The starting design, a 91-residue minibinder, lay along an exposed strand of its target, an OmpA family protein from an unclassified Lysobacter. All structures and outcomes described here were computed, and none was tested experimentally.

Target: MTKIVCGITAWFFAVATTGCAKSELQRESLPPLTSIELNRVHFKAGHPMPGESLDSAVLGPIDKQLSLLKENVALLLNTPGLGAEVIGFSDVNECSGAECRSLSSRRAQLVYRWLLDQSVPASKIKMGEPGGSDWPVDNGVSEQSREKNRRVQLEFLILEGGH

Starting design: MRRRRRIDAKYLFWPRPDSPGAIIVIRDPDTGTRRAVRIDPLSPAALRLNRERLYAYARSVGREALRALGYRVLDMTRRGNVFTITAEALD

The two are predicted to dock like this:
Amino acid sequence: MTKIVCGITAWFFAVATTGCAKSELQRESLPPLTSIELNRVHFKAGHPMPGESLDSAVLGPIDKQLSLLKENVALLLNTPGLGAEVIGFSDVNECSGAECRSLSSRRAQLVYRWLLDQSVPASKIKMGEPGGSDWPVDNGVSEQSREKNRRVQLEFLILEGGH
Amino acid sequence: MRRRRRIDAKYLFWPRPDSPGAIIVIRDPDTGTRRAVRIDPLSPAALRLNRERLYAYARSVGREALRALGYRVLDMTRRGNVFTITAEALD
């Protein structure tokens, strides 16, 4: 009788003291997964010229392009440890040879500077290698197709140490 | 049995009380292209764990997320709040 009472009490007491937080985590479904990407910015053909402003060089309307960049700024500022690589591109029809890399670099420099002016810390952003015209997103010959290639892309970086 | 493609990933986990979350950035080693997946929001119960158990939870979440994306984790090592992952395609 004494052993039976002790066994029942110990069993009930052990059940009551089980780690409920661990069991609840093991039964929870995976949180939602969402594909995310940083917005692209598109440029007028052959722009920028050296010394030209971002506002003058982007494909209009300018406030739409800047709104897309501001969404990128918000994501970078609100996500510790998240950064971006800034990569410029050109379309094959607007340049040739080394010009394509130079144009791509000027595009990336304008966007990089603009991000700094929006108070994105320099530790969160890095200039990437100029893409030139070798990486089209659209191979068509229409102006609509070529506009898609005249761009800056931001690629996600996970910062060393998670800050 | 097919030979499986390997991928590399970085998994950023931030167990902040006011904004818990995670991002996985997957890099295709053949093309260098990157894709990112946000994991929102993590369980509030995880915020009450000690650091050892919190990082074990983070590993479990990261492994489950990659499996849902079609990958099996082969290796996962941590430095701060960042996990470096090698995984293989399930198909």
């Amino acid at each position: 009788m004494t052993k039976i009472v002790c066994g029942i009490t110990a069993w009930f007491f052990a059940v009551a003291t089980t780690g409920c937080a661990k069991s609840e985590l093991q039964r929870e479904s995976l949180p939602p997964l969402t594909s995310i990407e940083l917005n692209r910015v598109h440029f007028k053909a052959g722009h920028p010229m050296p010394g030209e402003s971002l506002d003058s060089a982007v494909l209009g309307p300018i406030d739409k392009q800047l709104s897309l960049l501001k969404e990128n700024v918000a994501l970078l500022l609100n996500t510790p440890g998240l950064g971006a690589e800034v990569i410029g591109f050109s379309d094959v029809n607007e340049c040739s040879g080394a010009e394509c890399r130079s144009l791509s670099s000027r595009r990336a420099q304008l966007v990089y500077r603009w991000l700094l002016d929006q108070s994105v810390p320099a530790s969160k952003i890095k200039m990437g290698e100029p893409g030139g015209s070798d990486w089209p997103v659209d191979n068509g010959v229409s102006e609509q197709s070529r506009e898609k290639n005249r761009r800056v892309q931001l690629e996600f970086l996970i910062l060393e140490g998670g800050h | 049995m097919r030979r499986r493609r390997r991928i590399d990933a970085k998994y950023l986990f931030w167990p902040r009380p006011d904004s818990p979350g995670a991002i996985i950035v997957i890099r295709d080693p053949d093309t260098g292209t990157r894709r990112a997946v946000r994991i929102d929001p993590l369980s509030p119960a995880a915020l009450r764990l000690n650091r050892e158990r919190l990082y074990a939870y983070a590993r479990s979440v990261g492994r489950e997320a990659l499996r849902a994306l079609g990958y099996r984790v082969l290796d996962m090592t941590r430095r701060g709040n960042v996990f470096t992952i090698t995984a293989e395609a399930l198909d």

The binder's third strand and the loop after it formed a backbone seam, with A36, R38 and D40 hydrogen bonded to target I36, T34 and P32, respectively. Binder V37, I39, A65 and L69 gathered around target L33, while binder K10, L12, V25 and V82 surrounded target I158. Binder R34 made a salt bridge with target E85. Each round mutated the binder, starting from the best design so far.

Round 1 tried I23→W/Y57→D, and computed binding held about level. On strand 2, tryptophan kept isoleucine's contact with target L82 but traded target I36 for T79. On helix 2, aspartate gave up tyrosine's contact with target L25, which suggests that this contact was dispensable, unless gains elsewhere offset it. Neither mutation was kept.

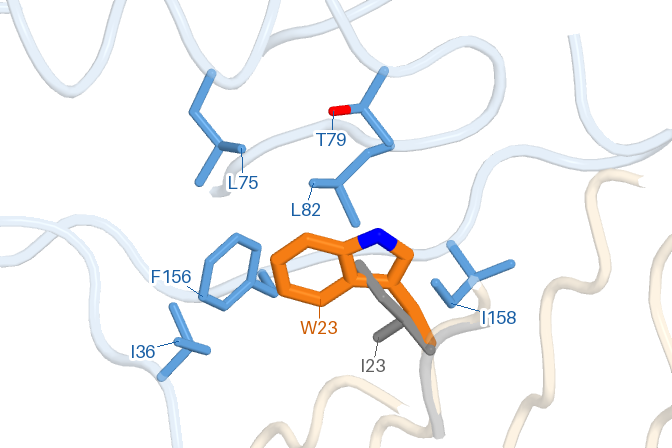
I23→W near target I36, T79 and L82, with the old side chain gray, the new one orange and target residues blue. Each close-up shows one of several predicted models, with close polar atoms joined by dashes; only those that persist from model to model count as bonds in the text.

In round 2, R51→E left predicted stability essentially unchanged. Neither residue made a steady target contact from this spot on helix 2, which probably explains why reversing the charge mattered so little. The starting design stayed.

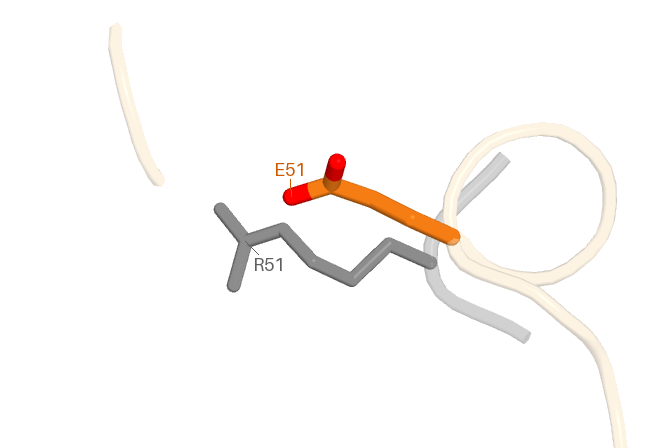
R51→E, with no target residue near enough to draw.

With R34→I/L69→V in round 3, computed binding went down. Isoleucine on strand 3 touched target F156 but lost arginine's salt bridge to E85 and its contact with E155. The shorter valine on helix 2 only grazed target L33. Either loss could have contributed, and the pair was dropped.

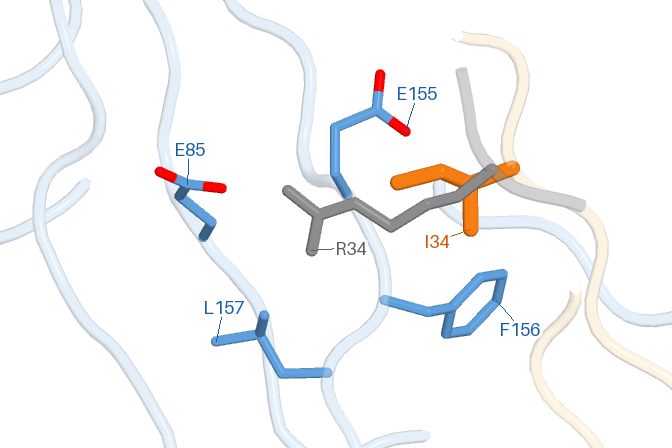
R34→I beside target E85, E155 and F156.

Round 4's A36→I/L49→W was predicted to destabilize the complex greatly and was discarded. The new isoleucine kept the backbone bond and the contact with target F156, and added side-chain contact with target I36, which binder I23 ceased to touch. Loop position 49 made no steady contact in either form. Crowding at the seam is possible, but the contacts do not clearly explain so large a loss.

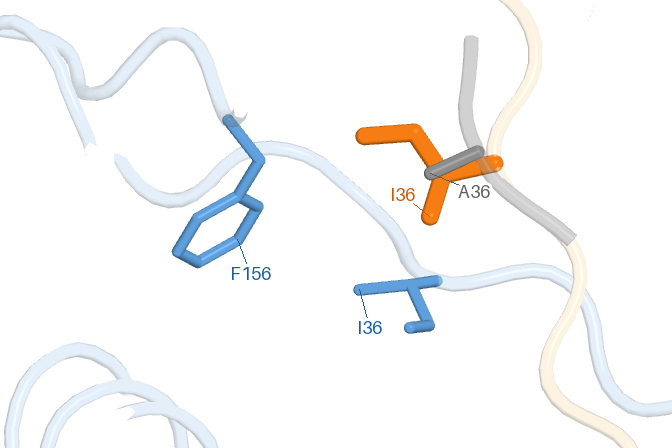
Binder A36→I beside target I36 and F156.

Round 5 made W14→K, and computed binding went up. The loop tryptophan had rested against target T79, whereas lysine only brushed P80. Binder P41 gained contact with target P32, while binder L12 and L69 lost target L82 and L33, respectively. These exchanges offer no clear explanation, though lysine may suit a largely exposed loop. This became the best design so far.

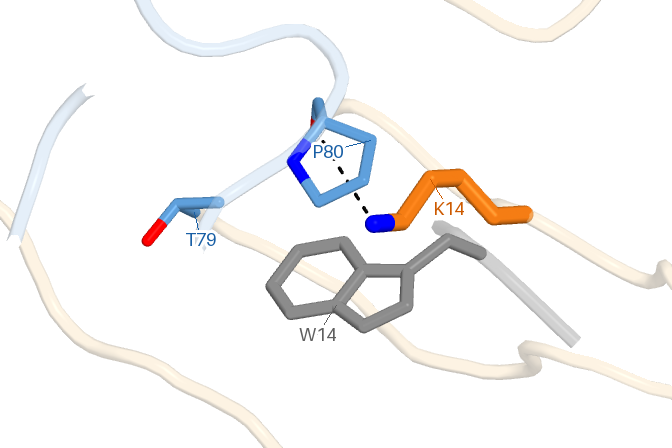
W14→K near target T79 and P80.

K10→R/R34→V, in round 6, sent computed binding sharply down. In the best design so far, R34 bridged to target E85 and hydrogen bonded to E155 and the F156 backbone. Valine offered only nonpolar contact with F156 and I158. On strand 1, arginine still touched target I158 but lacked the salt bridge K10 had been making to E160. The binder shifted, plausibly for want of these polar anchors, and neither mutation was retained.

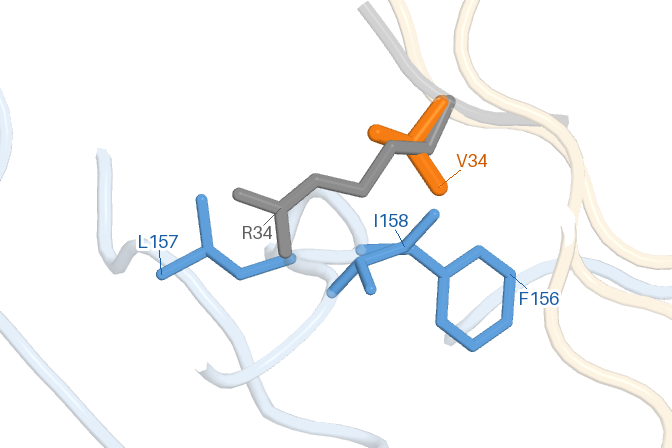
R34→V near target F156, L157 and I158, with the old binder laid onto the new pose.

In round 7, R35→V was predicted to destabilize the complex severely and was rejected. The arginine had no steady target contact, yet with valine the binder could not be placed reliably. The contacts give no reason, although R35 may support the shape of strand 3.

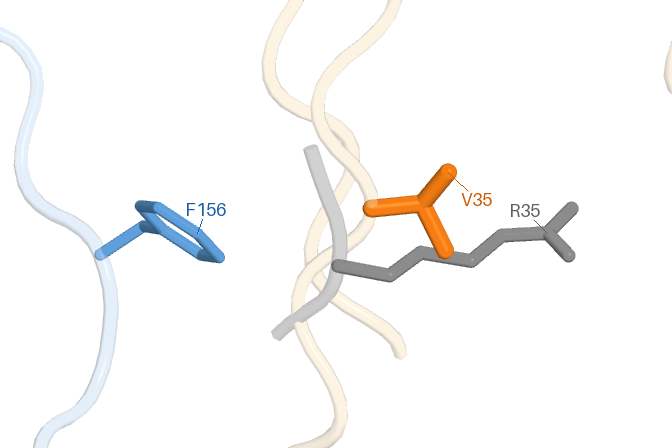
R35→V near target F156, with the variant laid onto the earlier design's pose.

Round 8 introduced D40→G/R79→Q, and computed binding went up. Glycine preserved the loop's backbone bond to target P32, and strand 4 position 79 had no steady contact just before or after the change. Binder L42 now reached target P31 and binder L69 regained L33, while binder P41 left P32. A more flexible loop may have settled better, but neither mutation was tested alone. Both joined K14 in the best design so far.

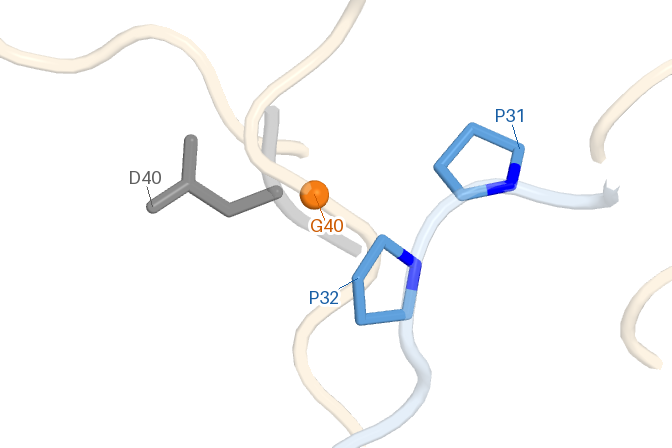
D40→G beside target P31 and P32.

Computed binding went far down with L47→R in round 9. Neither side chain on helix 1 steadily touched the target, but binder L42 lost target P31 and binder R34 stopped resting against E155. The effect was presumably indirect, perhaps because a charge disturbed the binder's own packing. Leucine stayed.

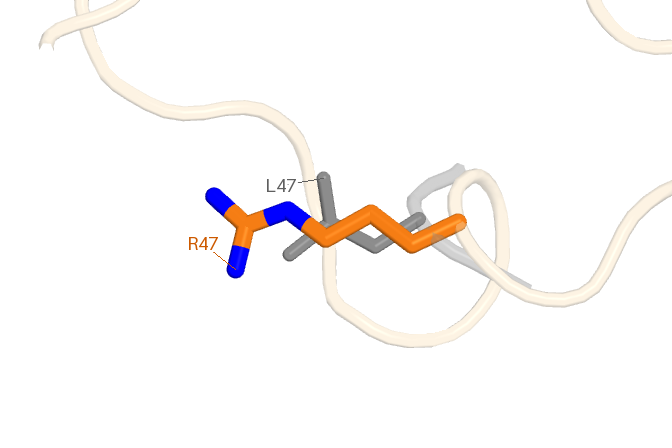
L47→R, with no target residue within drawing range.

Round 10 combined R34→F/G40→A, which was predicted to be strongly destabilizing. No dependable binding arrangement emerged, so new contacts could not be read. Phenylalanine cannot supply arginine's charge or side-chain hydrogen bonds, and alanine may have restricted the loop by target P32. Both were set aside.

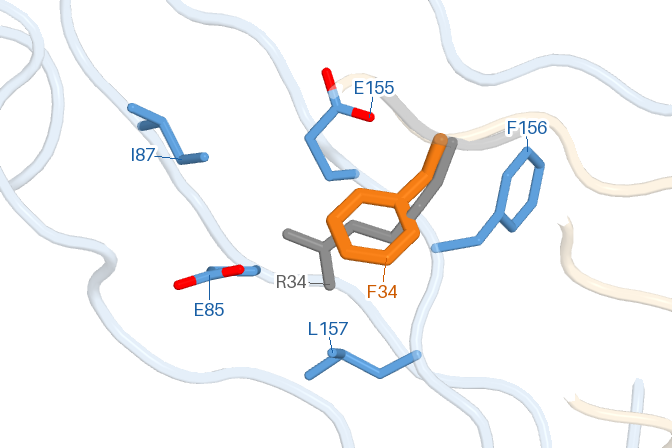
R34→F near target E85, E155 and F156, with the variant laid onto the earlier design's pose.

For V37→I/Y57→F in round 11, computed binding went down steeply. The binder shifted: strand 3 position 37 moved from target L33 to I36, and position 57 went from grazing target P31 to lying against L82 and I158. Binder R34 lost its hydrogen bonds to target E155 and F156. Two chemically modest changes thus seem to have unsettled the fit, and they were not kept.

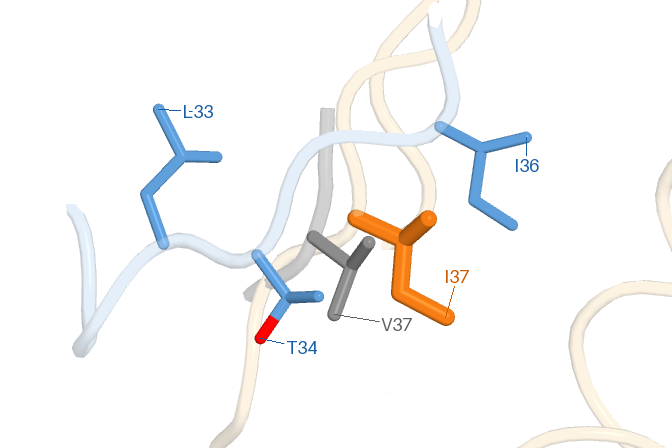
V37→I near target L33, T34 and I36, with the old binder laid onto the new pose.

The round 12 pair, I23→S/R38→N, was predicted to destabilize the complex greatly. Isoleucine had lightly touched target I36, T79, L82 and I158, whereas serine met only L82. Asparagine kept arginine's backbone bond to target T34 and its contact with I36, but the binder moved and its R34 lost the bond to target F156. Short polar side chains may cover this greasy patch poorly. The pair was dropped.

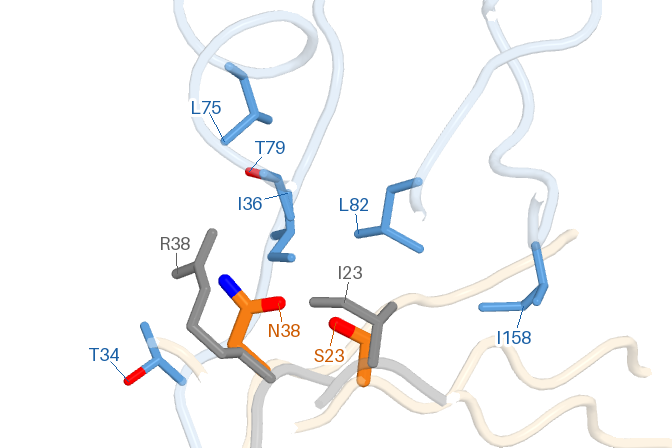
R38→N and I23→S near target T34, I36, T79 and L82.

Round 13 tried I23→Q/E64→L, and computed binding went a long way down. Glutamine made no steady contact with the patch isoleucine had touched. On helix 2, E64 had skimmed target L30, but leucine met G81 and L82 in a different binding arrangement. Moving hydrophobic surface from one site to another may have redirected the binder. Neither mutation was carried forward.

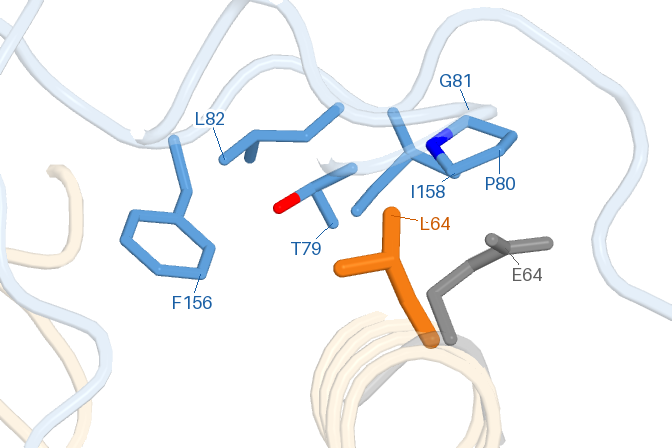
E64→L near target G81 and L82, with the old binder laid onto the new pose.

In round 14, R16→H/R34→L brought a large predicted destabilization and was discarded. Histidine lost the loop's faint contact with target P80. Leucine touched target F156 but made none of R34's polar bonds, and binder L12 and V82 came away from target I158. This again suggested that R34 holds the region in place, although a second mutation accompanied it.

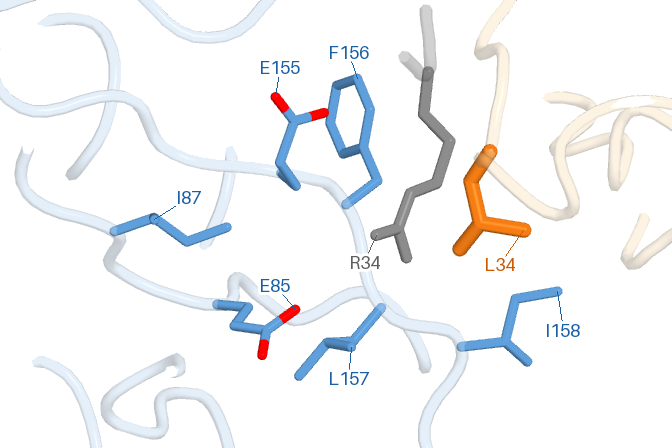
R34→L near target E85, E155, F156 and I158.

G40→L/E64→Q followed in round 15, and computed binding went down heavily. Glycine had bonded to target P32 and glutamate had brushed L30, but the variant found no trustworthy placement. Leucine may fit this loop poorly, though size alone is a doubtful explanation because aspartate had been accommodated there. The pair was rejected.

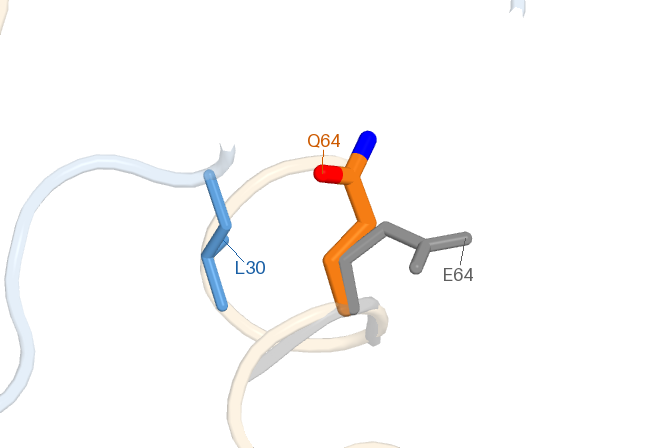
E64→Q near target L30, with the variant laid onto the earlier design's pose.

Round 16 tested I39→S/Y57→H, predicted to destabilize the complex severely. I39 had nestled against target P31 and L33, while Y57 had only grazed P31. The variant's position on the target was unresolved. Replacing a hydrophobic strand residue with small, polar serine is a plausible cause, though histidine may have contributed. Neither was kept.

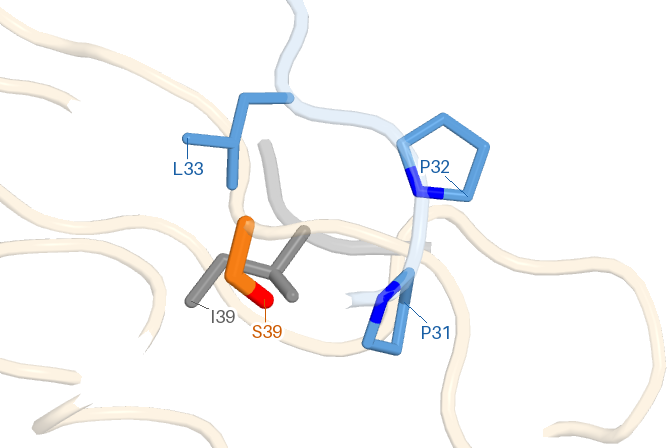
I39→S near target P31, P32 and L33, with the variant laid onto the earlier design's pose.

With R38→L/A46→V in round 17, computed binding went up. Leucine retained the backbone bond to target T34 and the contact with I36, while helix 1 position 46 stayed without a steady contact. A nonpolar side chain may suit target I36 better than arginine did, but unchanged contacts cannot assign the credit. Both mutations were kept.

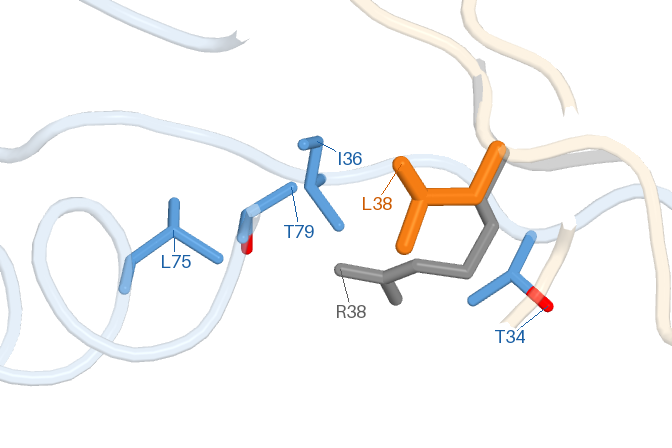
R38→L near target T34, I36, L75 and T79.

That design was the best overall, carrying W14→K/R38→L/D40→G/A46→V/R79→Q. Its computed binding was far above the starting design's, and its interface was predicted with confidence.

Final design: MRRRRRIDAKYLFKPRPDSPGAIIVIRDPDTGTRRAVLIGPLSPAVLRLNRERLYAYARSVGREALRALGYRVLDMTRQGNVFTITAEALD

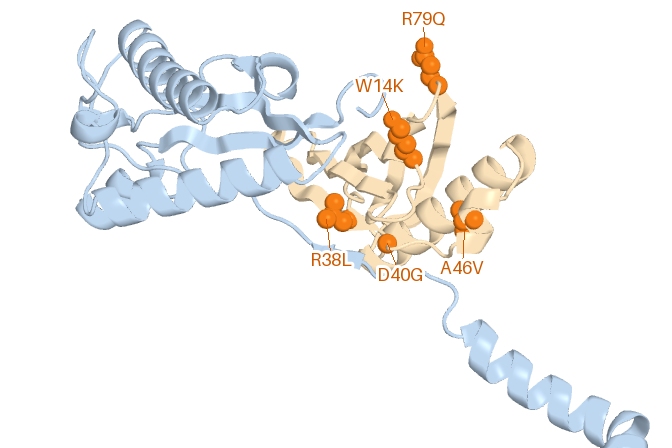
The whole final complex, with the target pale blue, the binder pale orange and side chains that differ from the start as orange spheres.

Taken together, the predictions favored a backbone seam from binder positions 36, 38 and 40 to target I36, T34 and P32, with alanine, leucine and glycine at those binder positions. They favored hydrophobic cover on both sides: binder V37, I39, L42, V61 and A65 over target P31 and L33, and binder L12, I23, V25 and V82 around target I158. At binder position 34 they favored arginine, reaching target E85, E155 and F156. Every design with a hydrophobic replacement there fared worse, though each carried another mutation. At loop position 14, lysine was preferred to tryptophan.

With the same caution about paired mutations, the predictions argued against small or polar side chains at binder positions 23 and 39, extra bulk at 36 and 37, and alanine or leucine at 40. Single mutations also argued against valine at 35 and arginine at 47, so even binder residues with no steady target contact should be changed with care.